The site posed a mixed chemical problem: phenylalanines and a proline offered nonpolar surface to bury, but they lay among glutamates and lysines that needed polar partners or access to water. The target was a translation elongation factor-like protein from a Candidatus Heimdallarchaeota archaeon.

Target sequence: MLAEEKVGEVFKFFAEPSVAAINVSDEIKIGDEIQFLGATTCFKMKVKSMEIEGESVEKVTAGQKVGIKVPERVRPNDEVYRVTE

Starting design, a 72-residue minibinder: GPPGPSADELYMKVLRFAIGEWMRRFNAKKAARAAAGEDDDDDDEEIVREVDKDYPRMVKRYKRRYLGEDDQ

Here is the predicted structure of the unmutated complex.
Amino acid sequence: MLAEEKVGEVFKFFAEPSVAAINVSDEIKIGDEIQFLGATTCFKMKVKSMEIEGESVEKVTAGQKVGIKVPERVRPNDEVYRVTE
Amino acid sequence: GPPGPSADELYMKVLRFAIGEWMRRFNAKKAARAAAGEDDDDDDEEIVREVDKDYPRMVKRYKRRYLGEDDQ
């Protein structure tokens, strides 16, 4: 099935390191392709690293809060989707 | 000083340490509200504002510790 599934929502962006803090609502793993979507945001990226409280992790699940370095600015309330192609 | 990679990479590590502390404090406040029966995801924006007040100080502290005082 080629459907986008919502996996999270941005709640904070750290501009200098370009890190998005994301409330996770579904599983995200290293290697997934994700898309950030919002009023001023539309881009895809491959998840190469994720951190929880400064510690690298390979997988996150609903209810966790994760930091991901992003290639573009994001804003609070931007949505995050897993791209399933 | 050392060539560009050490300066930029070390500053990025400073920011990662500051983000790590920011996230720990966010999670601690979130847990405290949940324990009090108050938190239901509604107040994340308020917690972000509270922790953000100290974020610049966190960055400055780690910057001084790992970069020495280069940014006086």
């Amino acid at each position: 099935m080629l459907a986008e599934e919502k996996v999270g929502e941005v709640f904070k962006f750290f501009a200098e390191p370009s890190v998005a803090a994301i409330n996770v609502s579904d599983e995200i793993k290293i290697g997934d392709e994700i898309q950030f979507l919002g009023a001023t945001t539309c881009f895809k990226m491959k998840v190469k690293s994720m951190e929880i409280e400064g510690e690298s992790v390979e997988k996150v699940t609903a209810g966790q809060k994760v930091g991901i370095k992003v290639p573009e600015r994001v804003r609070p309330n931007d949505e995050v989707y897993r791209v399933t192609e | 000083g050392p060539p560009g990679p050490s300066a930029d990479e070390l500053y990025m590590k400073v920011l990662r340490f500051a983000i790590g502390e920011w996230m720990r404090r966010f999670n601690a406040k979130k847990a405290a509200r949940a324990a009090a029966g108050e938190d239901d995801d509604d107040d994340d924006e308020e917690i972000v504002r509270e922790v953000d007040k100290d974020y610049p100080r966190m960055v400055k502290r780690y910057k001084r510790r790992y970069l020495g005082e280069d940014d006086q």

Plausible as they may look, all the structures and binding effects here were computed, not measured. The binder met the target mainly through helix 1, with some contacts from helix 2. Every mutation was in the binder.

## Trial 1

L15->V + I19->L changed two helix 1 residues: L15 lay against target E16 and P17, and I19 against target F14, P17 and V19. The model suggested that the pair left affinity far lower than before. No reliable pose emerged, so neither mutation could be singled out.

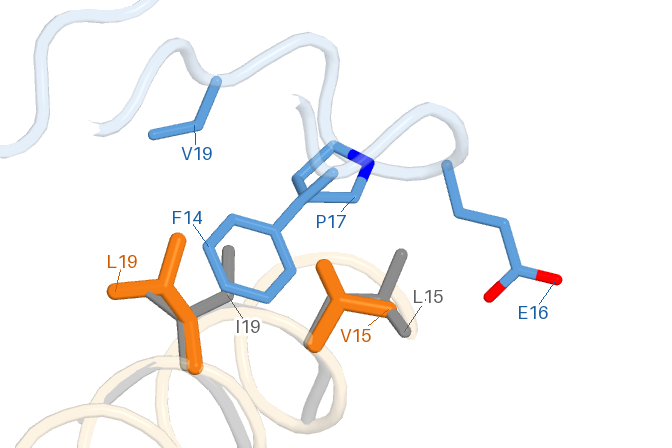
L15->V + I19->L by target F14, E16, P17 and V19, with old side chains gray, new ones orange and target residues blue. Here and below, any dashes link polar atoms that lie close in one sampled model; the discussion ignores those that don't recur across predictions.

## Trial 2

Y55->F removed the hydroxyl from a helix 2 ring resting on target F14. Scoring placed its predicted binding about level with the running best, and tyrosine stayed. Phenylalanine kept the contact, suggesting that the hydroxyl contributed little.

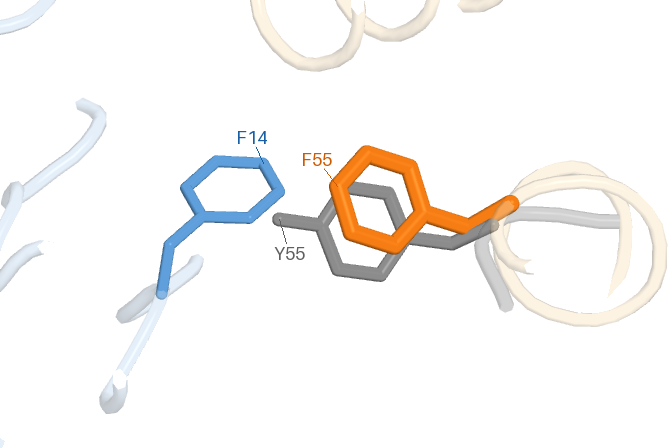
Y55->F beside target F14.

## Trial 3

I19->V + D44->T shortened the side chain touching target F14, P17 and V19, and replaced a helix 2 aspartate that grazed target N23. Predicted affinity improved, and the pair became the running best. Binder V19 kept only F14, while T44 reached target F11. Threonine's methyl may have suited that ring better than a carboxylate, though neither mutation was tested alone.

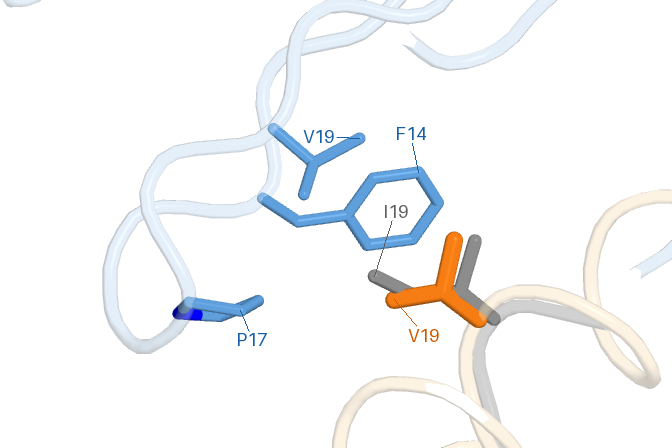
I19->V with target F14, P17 and V19.

## Trial 4

R24->Y + N27->A replaced two helix 1 residues hydrogen-bonded to target E53, the arginine through the glutamate's backbone. This binder was expected to bind far less avidly than the running best. Y24 only brushed E53, A27 had no lasting contact, and binder M23 traded E53 for target V66. Losing both polar partners of the glutamate was the likely cost.

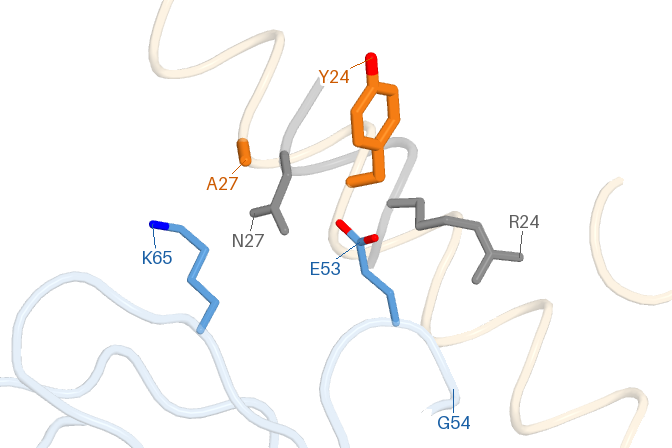
R24->Y + N27->A near target E53, G54 and K65.

## Trial 5

M12->I + M23->L exchanged two helix 1 methionines, the first touching target P17, the second F11, A21, E53 and K65. The computed call was that binding went sharply down. No dependable pose was found; branched side chains may have fitted poorly where flexible ones had lain.

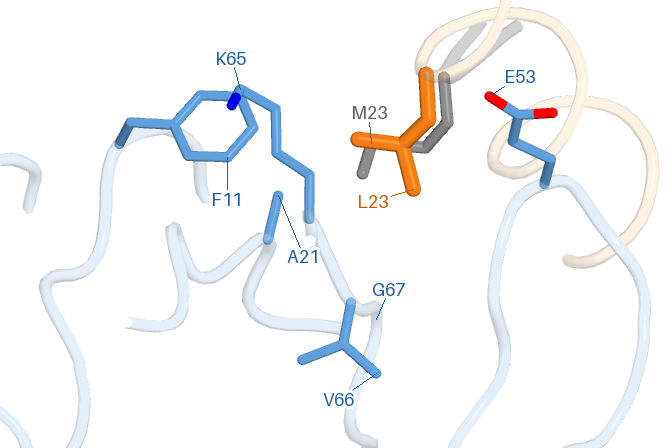
M23->L among target F11, A21, E53 and K65.

## Trial 6

Y55->V put a small branched residue in place of the ring against target F14. The model suggested much lower affinity than before. Valine made no persistent contact, probably being too short to reach F14.

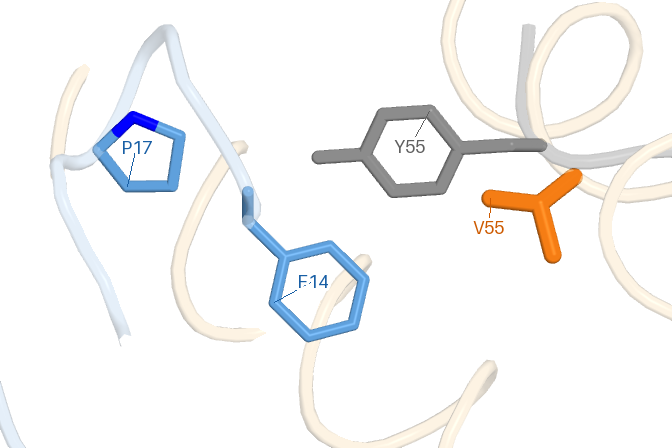
Y55->V near target F14 and P17.

## Trial 7

P3->D altered a loop residue near the binder's N terminus that had no stable contact with the target. Scoring put its predicted binding above the running best, and it was kept. Aspartate made no stable contact either, so the interface did not explain the gain.

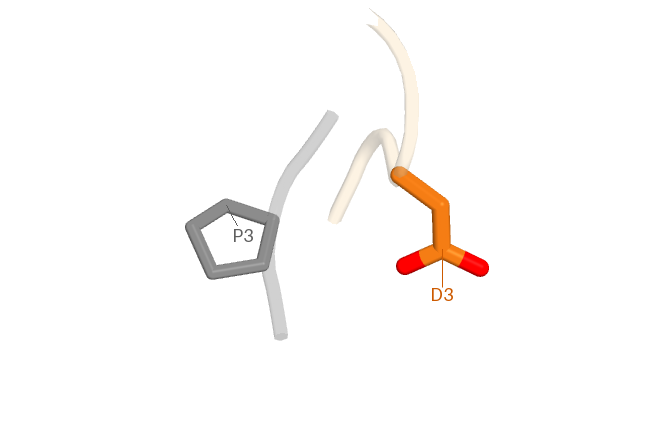
P3->D, with no target residue close enough to draw.

## Trial 8

G20->S added a hydroxyl-bearing side chain where helix 1 skimmed target E53 and G54. Predicted affinity was essentially unchanged, and glycine stayed. Serine hydrogen-bonded to the backbone of both residues, while binder M23 lost E53. The new bonds may only have repaid the cost of displacing water.

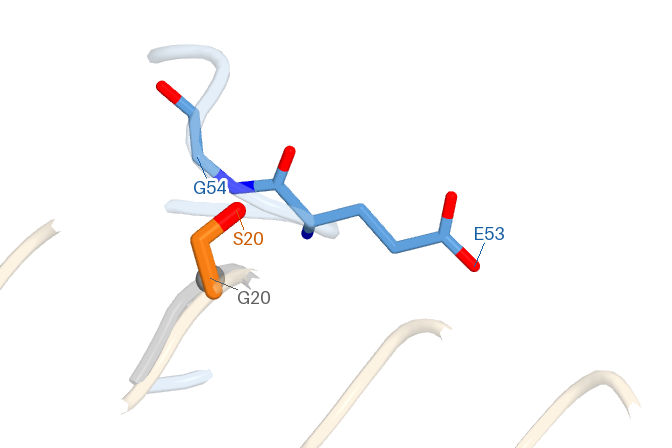
S20 of G20->S beside target E53 and G54.

## Trial 9

V19->I + T44->A changed the binder residues touching target F14 and F11, respectively. The variant was expected to bind much less avidly than the running best. Isoleucine regained target P17 and V19, but alanine lost F11. This hinted that T44 mattered, without separating the two effects.

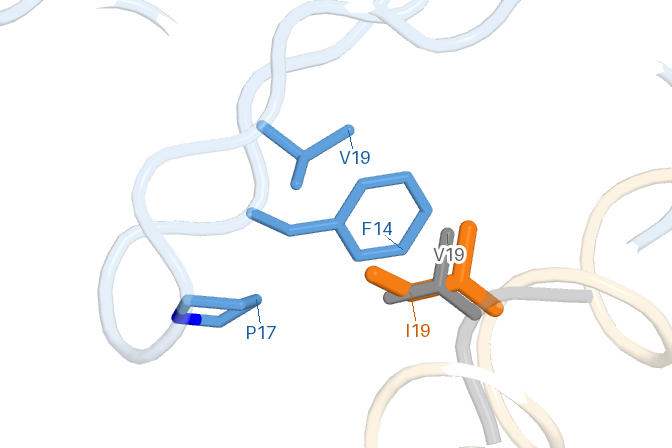
V19->I with target F14, P17 and V19.

## Trial 10

N27->Y swapped the amide hydrogen-bonded to target E53 for an aromatic ring. The predicted call: binding was far down. Tyrosine lay against target I52, E53 and K65 and bonded to the K65 backbone, while binder M23 shifted from E53 to V66. The extra contacts apparently could not replace asparagine's bond to E53, which trial 4 had also removed.

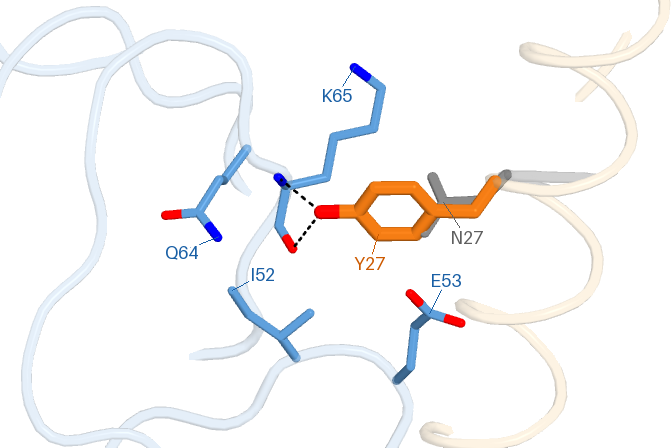
N27->Y among target I52, E53, Q64 and K65.

## Trial 11

Y55->K introduced a flexible, charged side chain for the ring on target F14. The model suggested that this left affinity far lower, and it gave no convincing pose. Lysine presumably made a poor substitute for a flat, nonpolar face.

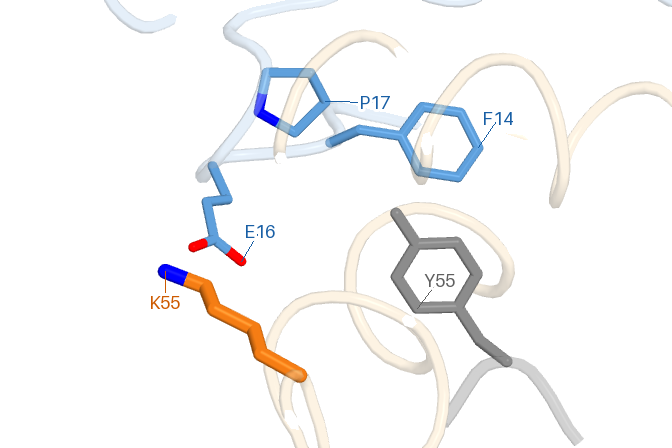
Y55->K, laid onto the earlier design's pose, near target F14, E16 and P17.

## Trial 12

M23->L + F26->V altered two helix 1 residues that shared target F11 and K65, with M23 also reaching A21 and E53. Scoring placed predicted binding far below the running best. The complex had no trustworthy pose, perhaps because both shorter side chains left F11 poorly covered.

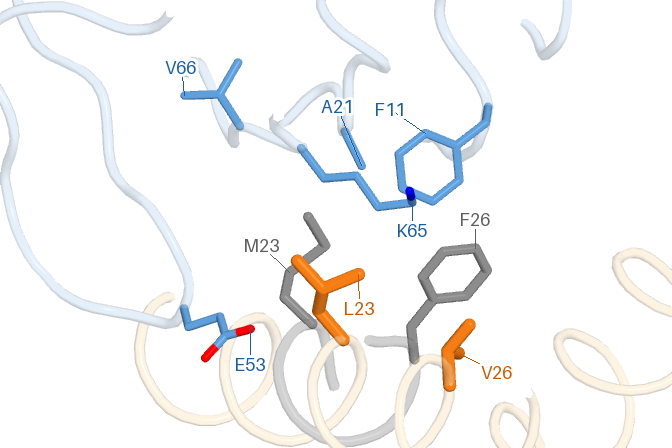
M23->L + F26->V near target F11, A21, E53 and K65.

## Trial 13

W22->Y + F26->D replaced the helix 1 indole spanning target F11, K12 and F14, and the ring against F11 and K65. Predicted affinity was greatly reduced, with no reliable pose. A smaller ring and a carboxylate beside F11 could each have weakened the nonpolar packing.

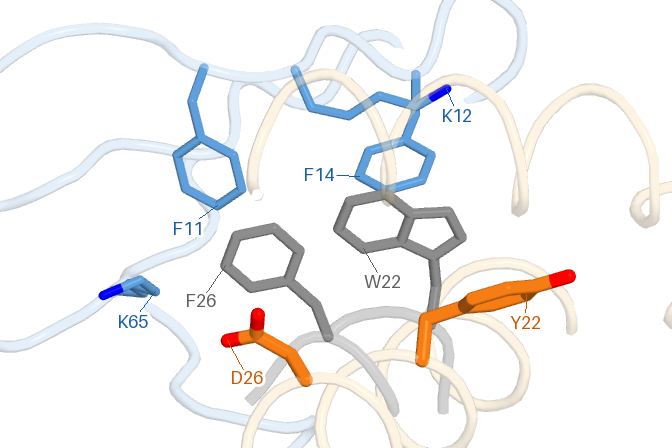
W22->Y + F26->D, laid onto the earlier design's pose, by target F11, K12, F14 and K65.

## Trial 14

V19->I + Y55->I put isoleucine at two positions contacting target F14. This binder was expected to bind less avidly than the running best. I19 again added target P17 and V19, whereas I55 left F14 and only grazed K12. The missing ring was a plausible cause, although the contacts did not explain why the drop was milder than with Y55->V.

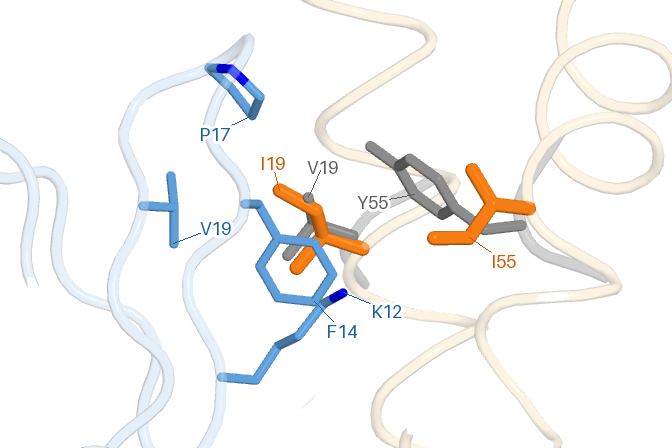
V19->I + Y55->I around target K12, F14, P17 and V19.

## Trial 15

M23->L + R24->K changed the methionine touching target F11, A21, E53 and K65, and the arginine bonded to the E53 backbone. The computed call was for binding to go steeply down. Both new residues touched only E53, and the hydrogen bond was gone. Every variant with L23 had fared badly, which cast suspicion on leucine's shorter reach, but it never appeared alone.

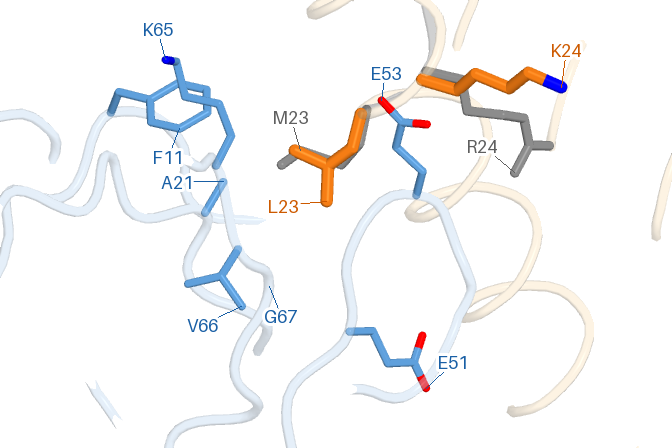
M23->L + R24->K near target F11, A21, E53 and K65.

## Trial 16

R24->E reversed the charge of a residue that lay against target E53 and bonded to its backbone. The model suggested lower affinity than before. The new glutamate still touched E53, bringing like charges together, and binder M23 lost its E53 contact. Repulsion was the likely penalty.

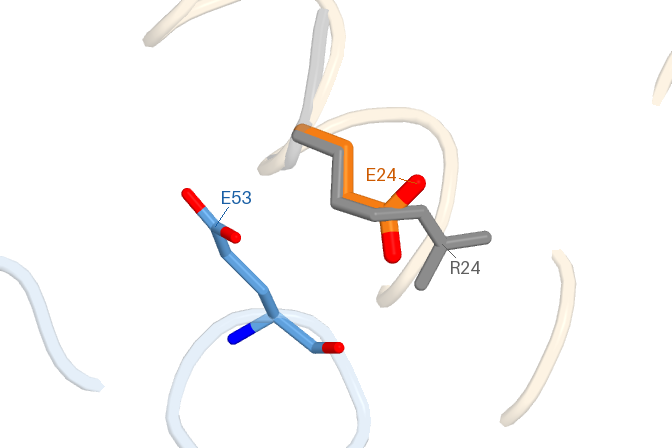
R24->E beside target E53.

## Trial 17

G20->A + E45->Q added a methyl where glycine skimmed target E53 and G54, and neutralized a helix 2 glutamate with no lasting target contact. Scoring placed predicted binding above the running best, and both were carried forward. A20 nestled against E53 and Q45 hydrogen-bonded to the target F11 backbone, although binder M23 lost E53 and R24 lost its backbone bond. Alanine's helix preference or glutamine's ability to donate a hydrogen bond could have been responsible.

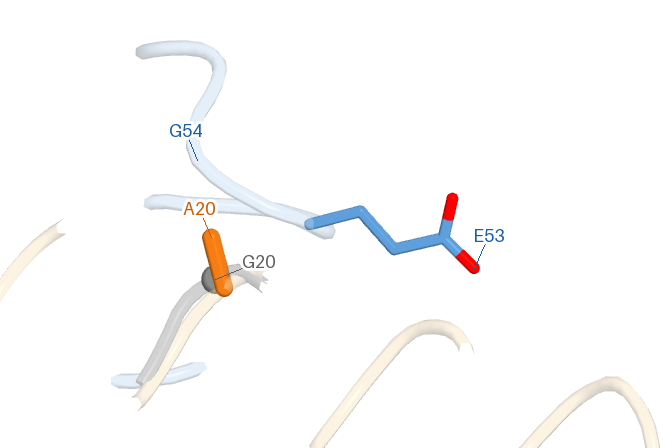
G20->A beside target E53 and G54.

## Trial 18

R16->E + V19->M replaced the helix 1 arginine that formed a salt bridge with target E51 and bonded to the G54 backbone, along with the valine on F14. Predicted affinity was reduced. Binder E16 now faced the like charge of E51, M19 spread over target F14, P17 and V19, and binder M12 lost P17. Repulsion probably contributed, and crowding may have too.

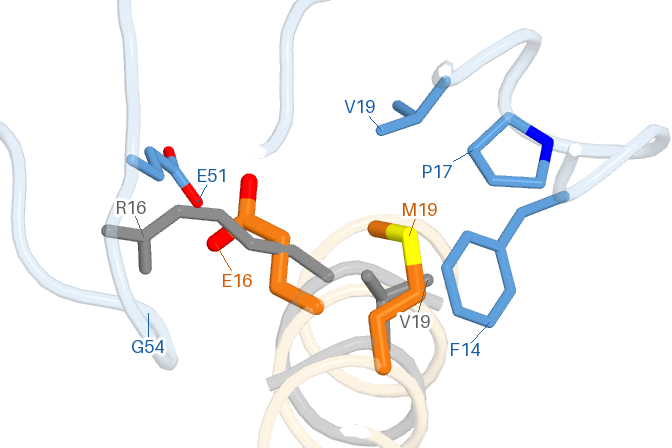
R16->E + V19->M near target F14, P17, V19, E51 and G54.

## Trial 19

V19->F placed an aromatic ring where valine touched target F14. The variant was expected to bind far less avidly than the running best. Phenylalanine contacted target F14 and V19, but binder R16 lost its bond to G54. The ring was probably too bulky to let the helix sit as before.

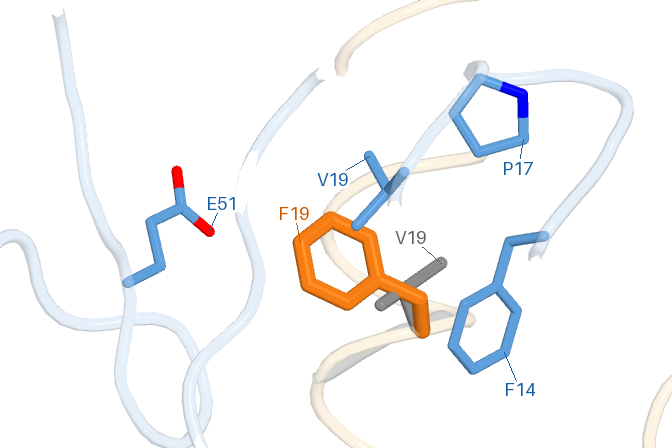
V19->F among target F14, P17, V19 and E51.

## What the predictions favored

The overall best came from trial 17 and carried P3->D + I19->V + G20->A + D44->T + E45->Q. It had a confidently modelled interface and far better predicted binding than the start.

Final design: GPDGPSADELYMKVLRFAVAEWMRRFNAKKAARAAAGEDDDDDTQEIVREVDKDYPRMVKRYKRRYLGEDDQ

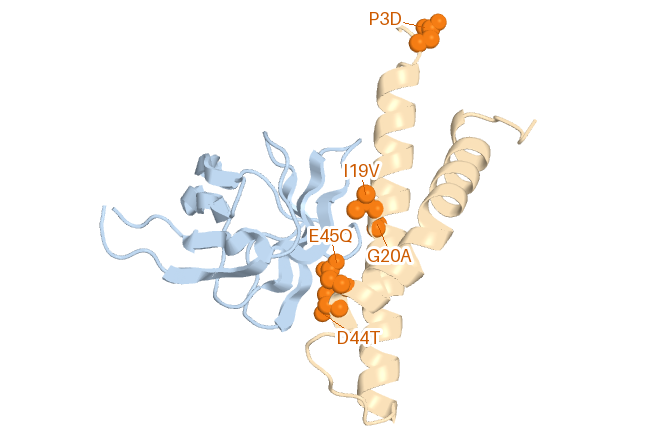
The whole final complex, target pale blue and binder pale orange, with side chains that differ from the start as orange spheres.

The predictions favored a nonpolar cover over target F11 and F14, supplied by binder W22, M23, F26, a compact V19 and an aromatic ring, tyrosine or phenylalanine, at 55. Binder M12 and L15 covered target P17. Apart from 19 and 55, these positions were changed only in pairs, so their individual needs remained uncertain.

Around that core, the predictions favored polar partners for the target's glutamates: R16 for E51, and R24 and N27 for E53, with a small residue at 20. T44 and Q45 added contacts to target F11, and aspartate at 3 helped for no evident reason. Binder Y11 bonded to target E16 and D52 paired with K12, though neither was tested. The changes to avoid, on these predictions, were acids facing E51 or E53, bulky rings at 19 or 27, loss of the ring at 55, and probably leucine at 23.